# Minibinder mutations against an Oceanospirillales response regulator

The target was a response regulator from Oceanospirillales.

Target sequence: MSTKAESCVFLLENDKDIMDSVNQLCEEQGEVDLHCFSSWEELQTSLTNRSPRCLILSQENSSQSMVKRITDITRTYATIPVIVLGLQQDLMGAVASIQAGAIDYIEKPSFAGRLAQHIAALAS

Starting binder sequence: SEYMDRLRRAAERAKGGKRDERLNDLIERVPEELEDEVKGVEGDEEYERIMRRIIDAVEEGDIRAFADALMELLEFLERNQ

Folding the sequences together gives this model.
Amino acid sequence: MSTKAESCVFLLENDKDIMDSVNQLCEEQGEVDLHCFSSWEELQTSLTNRSPRCLILSQENSSQSMVKRITDITRTYATIPVIVLGLQQDLMGAVASIQAGAIDYIEKPSFAGRLAQHIAALAS
Amino acid sequence: SEYMDRLRRAAERAKGGKRDERLNDLIERVPEELEDEVKGVEGDEEYERIMRRIIDAVEEGDIRAFADALMELLEFLERNQ
């Protein structure tokens, strides 16, 4: 038996502190379930079975892999908004992410306020 | 520099309206992060063409055109180290 009424958000991240911070934002919103993935491949597989309300991609080092991932998502799942949690002082990474189709690029580690605004918009 | 000053003026005019916050953030970062880097290429025709495209995109409020032109500037600056 399943209940329809819940929103879910996918997060690609390996850092537990970041995962916990994002989860807390989702819990504060109340009706948003967070699904965390440490593997791009597992996240892609899950996208074939579920449609999250948004996808949060956390950048670890190279902007090249992030741009490709954003491009792949926007080509395959055009309706899923993509948000990047990016590196500080990476103007090229920020520009490239927007070019690829991300709706926002938010610098780590101080992302909570801006990300909370996006999560709140999902509940309304 | 002359083109950075023109960009600042275009950005100030854009602030007078309600605009996409992402575009405003990116516009403000250009002179803050790049002004010293462009001093070595002042007068270069390719630099000036790219900067005119950036300024035009800011004046039109076109985030995709702005991102495209800004990426071109960043790639140009890497080539001219």
């Amino acid at each position: 038996m399943s209940t329809k009424a819940e929103s879910c958000v996918f997060l690609l991240e390996n850092d537990k502190d970041i995962m916990d911070s994002v989860n807390q934002l989702c819990e504060e919103q109340g009706e948003v379930d967070l699904h965390c993935f440490s593997s791009w491949e597992e996240l892609q597989t899950s996208l074939t079975n579920r449609s999250p309300r948004c996808l949060i991609l956390s950048q670890e080092n190279s902007s090249q892999s992030m741009v490709k991932r954003i491009t792949d998502i926007t080509r395959t799942y055009a309706t899923i908004p993509v948000i990047v949690l990016g590196l500080q002082q990476d103007l090229m990474g920020a520009v490239a992410s927007i070019q690829a189709g991300a709706i926002d690029y938010i610098e780590k580690p101080s992302f909570a306020g801006r990300l909370a605004q996006h999560i709140a918009a999902l509940a309304s | 520099s002359e083109y950075m000053d023109r960009l600042r003026r275009a950005a100030e005019r854009a602030k007078g309206g309600k605009r996409d916050e992402r575009l405003n953030d990116l516009i403000e970062r250009v002179p803050e992060e790049l002004e010293d880097e462009v001093k070595g290429v002042e007068g270069d025709e390719e630099y000036e063409r790219i900067m005119r495209r950036i300024i035009d995109a800011v004046e039109e409020g076109d985030i995709r055109a702005f991102a495209d032109a800004l990426m071109e500037l960043l790639e140009f600056l890497e080539r001219n180290q």

Nothing here was measured in the laboratory: both the structures and the effects on binding are computational predictions.

## I63R and E75L

Carrying I63R and E75L, both in helix 4, the binder was predicted to bind better than the starting design. Ile63 had only grazed the target's Ile98, whereas the longer arginine lay against both Ile98 and Ile103, presumably using its aliphatic stem. Leu75 gave up the glutamate's faint contact with target Met92. Elsewhere, binder Ala67 gained target Ile98, while binder Arg22 lost its hydrogen bond to the Ile103 backbone and its contact with Asp104. Neither mutation could be credited alone, and both were carried forward in a new template, the design on which subsequent candidates were built.

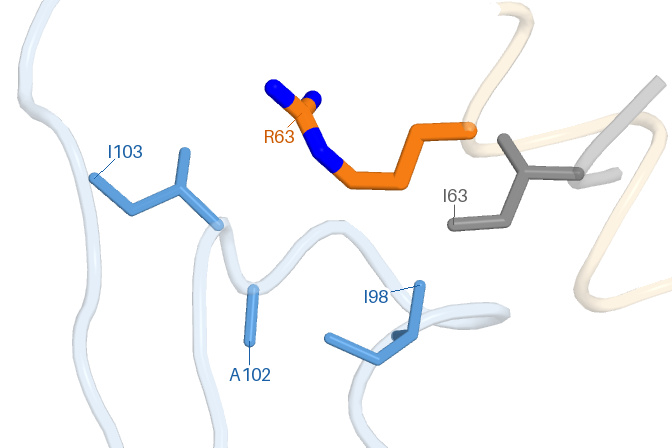
I63R beside target Ile98, Ala102 and Ile103, with the old side chain gray, the new one orange and target residues blue. In every panel, a dashed line is a polar contact in that particular model; the description keeps to bonds found in a majority of the models.

## L74Y

The thing to know about L74Y is that it greatly weakened the predicted interaction. Leu74, in helix 4, had nestled against a hydrophobic patch formed by the target's Leu91, Met92 and Val95. Tyrosine kept the first two but lost Val95, suggesting that a flat, bulky ring fitted poorly there. The template kept leucine.

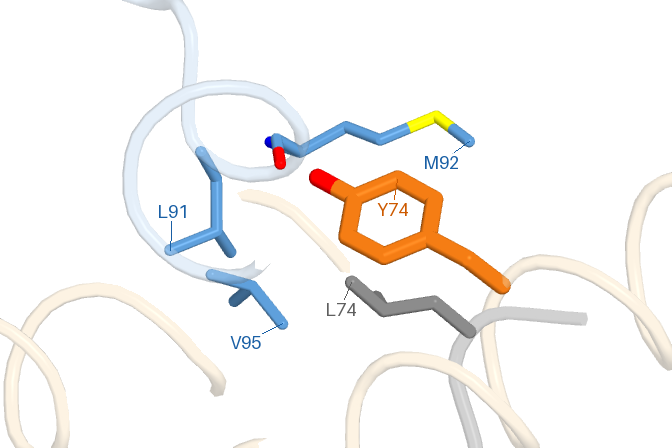
L74Y with target Leu91, Met92 and Val95.

## R29F and R63I

With R29F and R63I, the modelled grip on the target was far looser than before. Arg29, in helix 2, had rested against target Leu91 and formed a salt bridge with Glu107; phenylalanine, which has no charge to offer, merely brushed Glu107. Restoring Ile63 also cost the contact with target Ile103. Either loss could have mattered, and both arginines stayed.

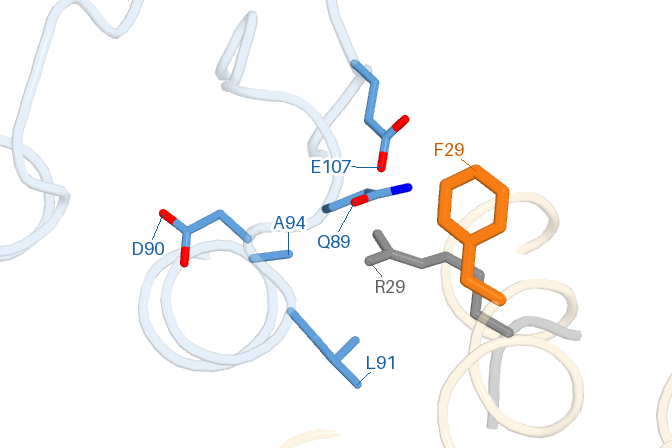
R29F with target residues including Leu91 and Glu107.

## L26F and L74M

The variant with L26F and L74M was predicted to bind far less avidly than the template. In helix 2, the switch to Phe26 traded contact with target Ile98 for Leu91 and Ala94. Met74, like the tyrosine before it, lost target Val95. Preserving hydrophobicity was apparently not enough, though the two effects could not be separated. Neither mutation was kept.

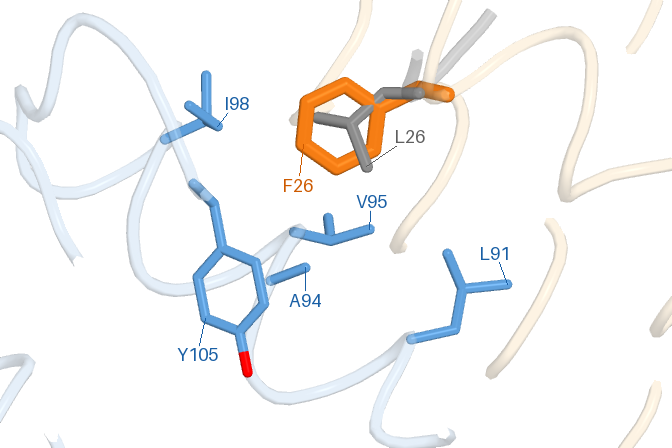
L26F with target residues including Leu91, Ala94 and Ile98.

## R22N

Carrying R22N, the binder was predicted to bind better than the template. Arg22, in helix 2, had been leaning on target His118. Asparagine instead hydrogen-bonded to the backbone of Ile103 and sat against Asp104, at the edge of a target strand. A short amide is well suited to pairing with exposed backbone and has less flexibility to surrender than arginine, which may explain the gain. Binder Asp25 lost some packing against target Arg114 but retained their salt bridge. Asn22 joined the template.

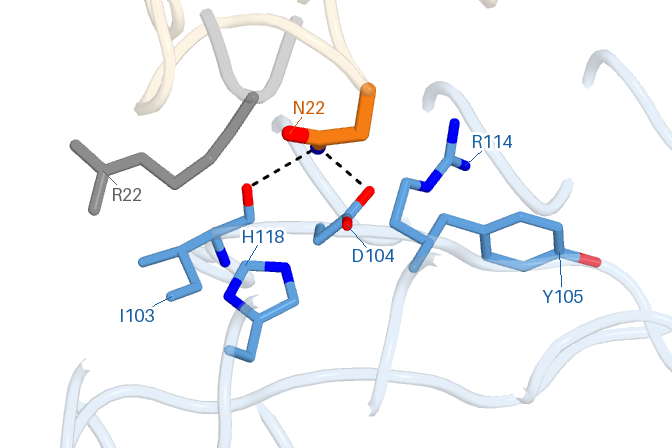
R22N with target residues including Ile103, Asp104 and His118.

## L74I

The thing to know about L74I is that it weakened the computed interaction. Isoleucine still met the target's Leu91 and Met92 but no longer reached Val95. Since the two side chains are isomers, shape was the likely cause, with isoleucine branching closer to the backbone. Leu74 was retained.

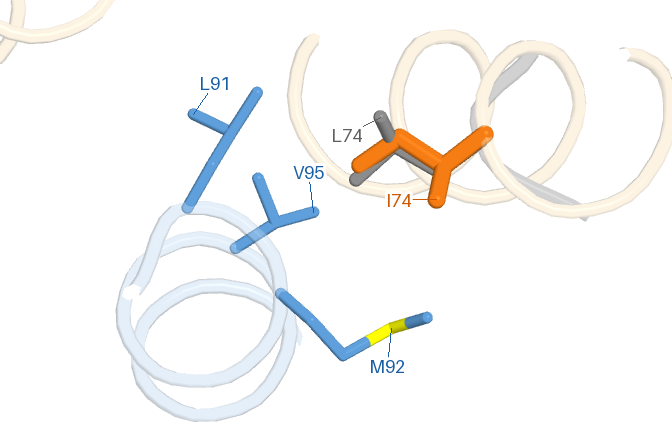
L74I with target Leu91, Met92 and Val95.

## G16A and N22R

The predicted grip of the variant with G16A and N22R was looser than the template's. Position 16, in a binder loop, made no lasting target contact as either glycine or alanine. Arg22 touched the target's Ile103, Asp104 and His118 but lacked the asparagine's backbone hydrogen bond. That agreed with the earlier comparison at position 22, although an effect on the loop remained possible. Both mutations were dropped.

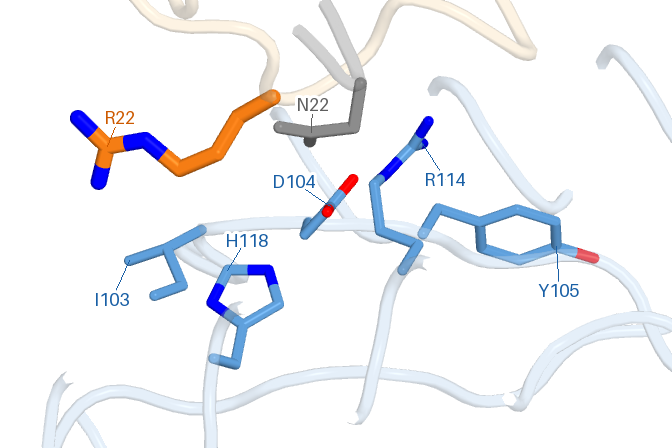
N22R with target residues including Ile103, Asp104 and His118.

## E33G

The E33G variant was predicted to bind less avidly than the template. Glu33, in helix 2, had only skimmed target Leu91, and glycine made no persistent contact. So small a loss hardly explained the result; glycine's tendency to destabilize helices may have contributed. The glutamate stayed.

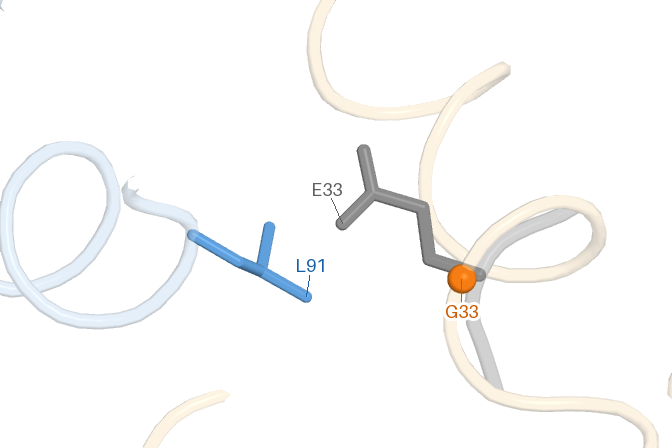
E33G with target Leu91.

## D25N and L74D

Carrying D25N and L74D, the binder was expected to bind far worse than the template. Neutralizing Asp25, in helix 2, reduced its salt bridge with target Arg114 to simple contact. Asp74 brought a charge to the hydrophobic patch and held only Met92. Other contacts along helix 4 shifted too: Leu70 gained the target's Leu91 and Met92, while Arg63 lost Ile103, Ala67 lost Ile98 and Met71 lost Met92. Both mutations were plausible liabilities, and neither was adopted.

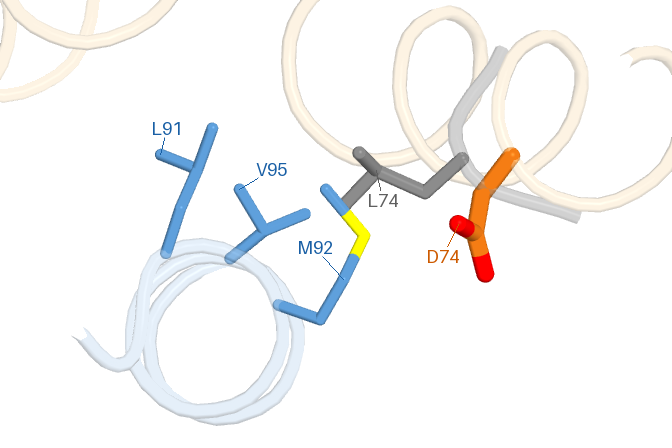
L74D with target Leu91, Met92 and Val95.

## N22R and N24T

The thing to know about N22R with N24T is that the pair weakened the predicted interaction. Arg22 again lacked the backbone hydrogen bond, this time only flirting with the target's Ile103, Asp104 and Arg114. Nearby in helix 2, Asn24 had made no stable contact, and threonine just grazed Arg114, probably too little to compensate. The template was unchanged.

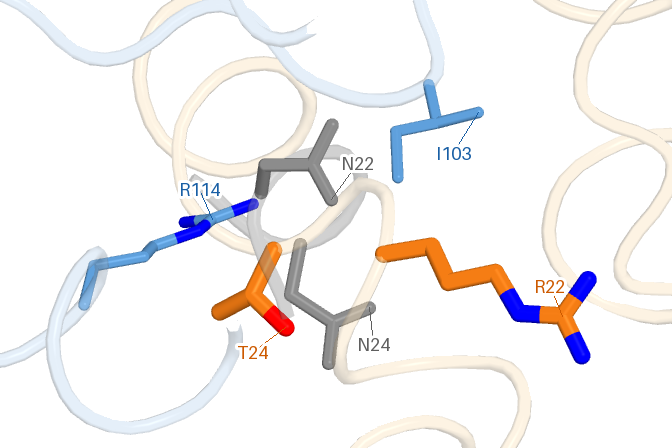
N22R and N24T with target Ile103 and Arg114, the old binder superposed on the new pose.

## M71L

The M71L variant's modelled grip was far looser than before. From the middle of helix 4, Met71 had spanned the target's Met92, Val95, Ala96 and Gln99. Leucine reached only Met92, so methionine's long, pliable chain seemed important for covering this surface. The binder also lost the salt bridge from Asp25 to target Arg114 and the contact from Ala67 to Gln99. New contacts, including a backbone hydrogen bond between binder Glu21 and target Arg114, did not make up the difference. Met71 remained.

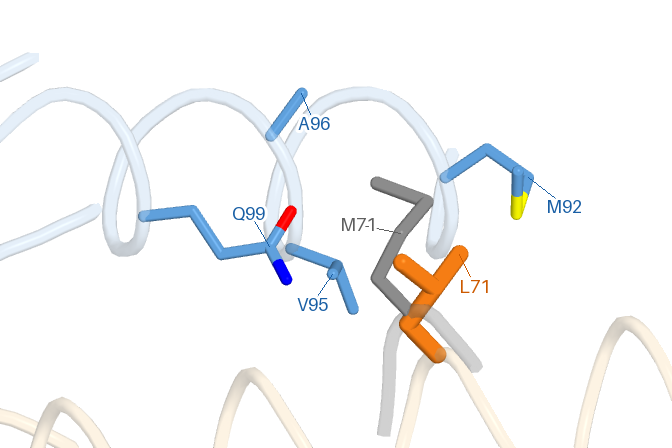
M71L with target Met92, Val95, Ala96 and Gln99.

## R29Q

The R29Q variant was predicted to bind less avidly than the template. Glutamine still hydrogen-bonded to target Glu107, but the charge pairing and the contact with Leu91 were gone, and a new backbone hydrogen bond between binder Glu21 and target Arg114 did not offset them. Arginine appeared to do two jobs here, one with its charged tip and one with its nonpolar stem, and it was kept.

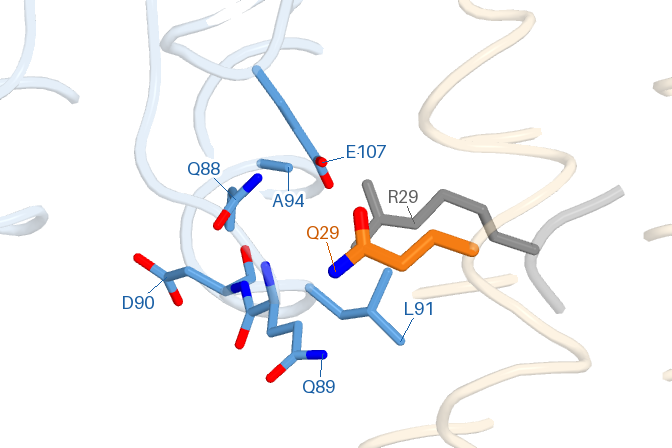
R29Q with target residues including Leu91 and Glu107.

## A14L and L73M

Carrying A14L in helix 1 and L73M in helix 4, the binder was predicted to bind worse than the template. Neither position engaged the target consistently before or after, and binder Glu33 actually gained contact with target Leu91. The contacts did not explain this result, though altered packing within the binder might. Both mutations were discarded.

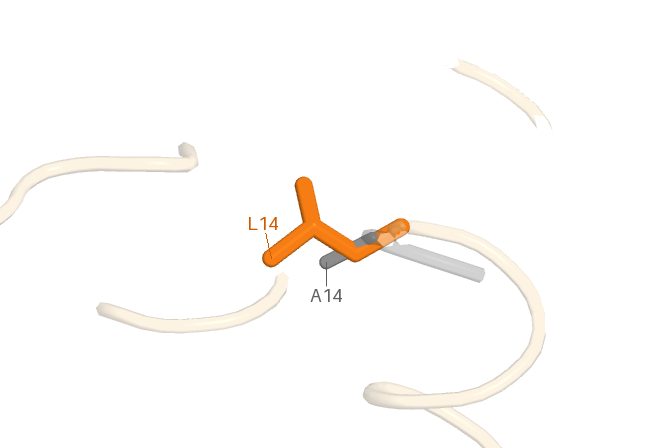
A14L, with no target residue near enough to be drawn.

## D68Q

The thing to know about D68Q is that it sharply weakened the computed interaction. Asp68, in helix 4, had hydrogen-bonded to target Gln99, whereas glutamine hardly met it. The short carboxylate was probably well placed to accept that bond, although one lost bond may not account for so large a drop. The template kept aspartate.

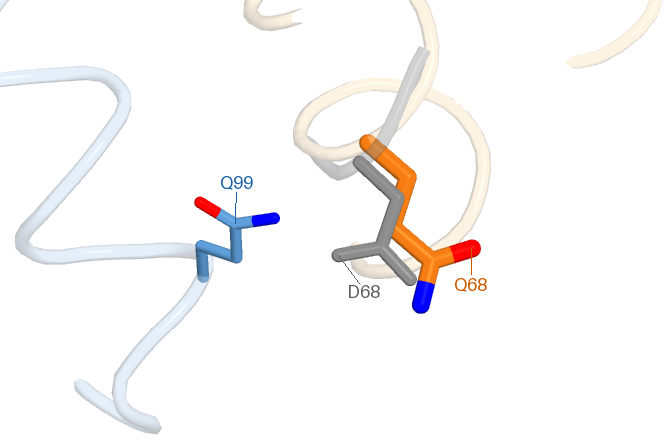
D68Q with target Gln99.

## N22R and E37R

With N22R and E37R, the predicted grip was far looser than before. Arg22 once more exchanged the backbone hydrogen bond for contacts with the target's Ile103, Asp104 and His118. Position 37, in helix 2, had no sustained target contact with either charge. The charge reversal may have acted indirectly, but the contacts left the size of the loss unexplained. Neither mutation went forward.

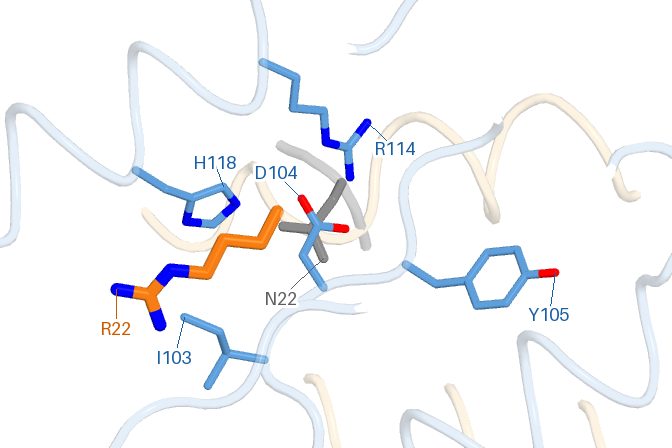
N22R, from the candidate with E37R, beside target residues including Ile103, Asp104 and His118.

## G17S and N22R

The variant with G17S and N22R was expected to bind far less avidly than the template. Arg22 lay against the target's Ile103 and His118 and made a backbone hydrogen bond with Arg114 in place of the bond to Ile103. Loop position 17 stayed clear of the target as both glycine and serine. Serine might have restricted the loop, but its share of the loss was unknown. The template stood.

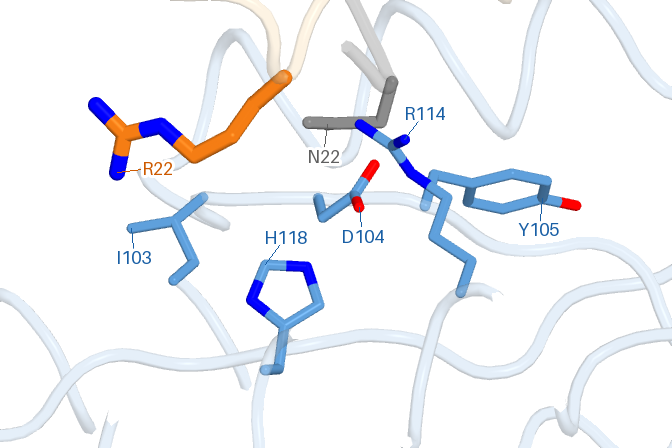
N22R, from the candidate with G17S, beside target residues including Ile103, Arg114 and His118.

## L74K

Carrying L74K, the binder was expected to bind far worse than the template. Lysine kept only Met92 of the target's hydrophobic patch, even as binder Leu70 picked up Leu91 and binder Leu26 picked up Ala94. A charged side chain probably suited this greasy surface poorly, and like every replacement tried at position 74, it lost Val95. Leucine stayed.

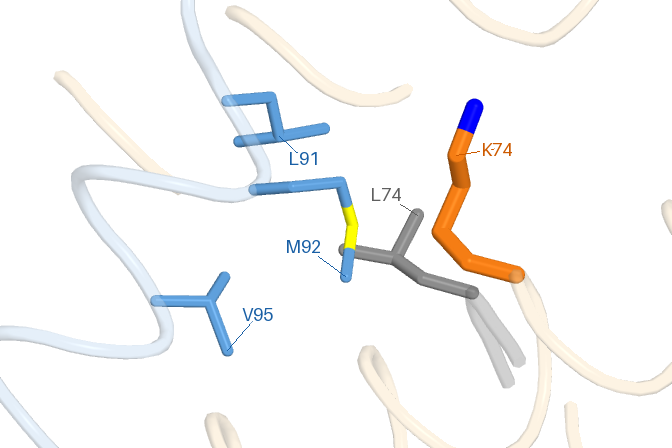
L74K with target Leu91, Met92 and Val95.

## D68F and L70A

The thing to know about D68F with L70A is that the pair weakened the predicted interaction. Phe68 lay against target Gln99 but could not replace the aspartate's hydrogen bond. Also in helix 4, Ala70 preserved the leucine's contact with target Val95. Across the interface, binder Asn22 lost its bond to the Ile103 backbone, while binder Glu33 gained Leu91. The missing hydrogen bonds were a plausible cause, and neither mutation was retained.

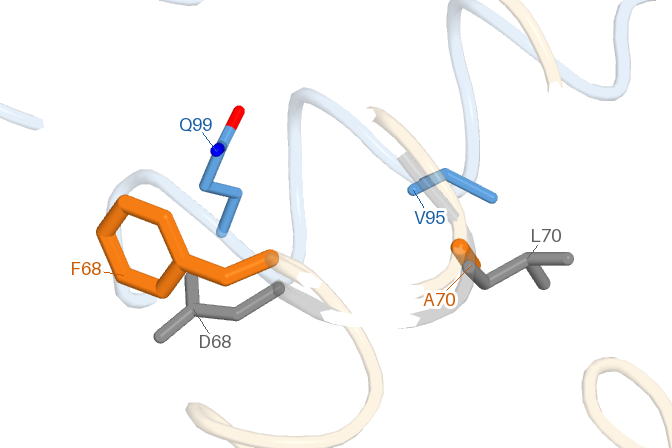
D68F and L70A with target Val95 and Gln99.

## E2S and L70A

The modelled grip of the variant with E2S and L70A was about as tight as before. Position 2, in helix 1, had no regular target contact either way. Ala70 again touched target Val95, while binder Leu26 gained Ala94 and binder Glu33 gained Leu91. Alanine thus seemed tolerable at position 70, pointing to D68F as the likelier liability in the previous pair. With no clear gain, the template was kept.

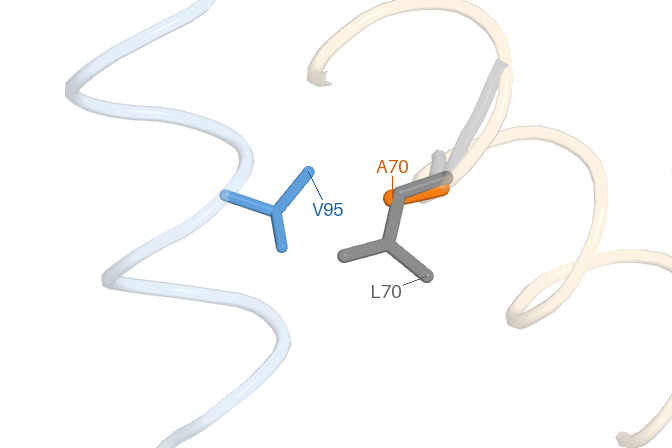
L70A with target Val95.

## The resulting design

The best design carried R22N, I63R and E75L. It was predicted to bind far better than the starting design, and its interface was modelled with confidence.

Final binder sequence: SEYMDRLRRAAERAKGGKRDENLNDLIERVPEELEDEVKGVEGDEEYERIMRRIIDAVEEGDRRAFADALMELLLFLERNQ

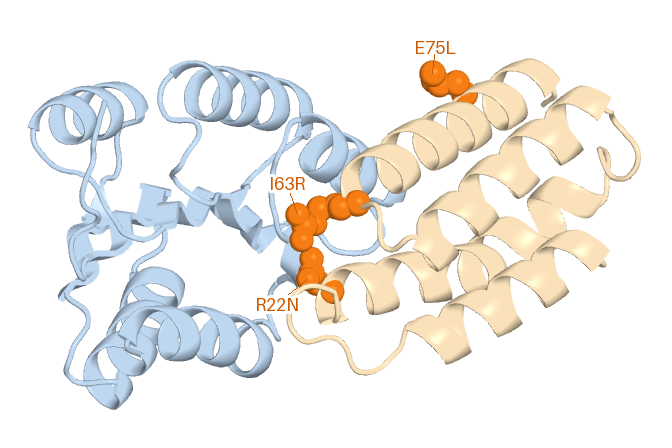
The whole final complex, with the target pale blue, the binder pale orange and side chains that differ from the start as orange spheres.

## What this target wants from a binder

The predictions favored close-fitting nonpolar side chains from helix 4 against the target helix running from Leu91 to Gln99. Binder Met71 and Leu74 stood out: a long, flexible chain at 71 to span Met92, Val95, Ala96 and Gln99, and leucine at 74 to meet Leu91, Met92 and Val95 together. Binder Leu26, Leu34, Ala67 and Leu70 filled out the contact, with position 70 apparently accepting something smaller.

Around that core, they favored specific polar partners: Asn22 for the target's Ile103 backbone, Arg29 for Glu107 and Leu91, and Asp68 for Gln99, whose backbone also bonded to binder Arg64. Asp25 paired with target Arg114, and Arg63 covered Ile98 and Ile103, though neither was tested alone.

The predictions argued against charges, rings or even an isomer at position 74, leucine at 71, a return to arginine at 22, and giving up the charged side chains at 29 and 68. Mutations with little or no target contact also warranted caution, particularly glycine within helix 2.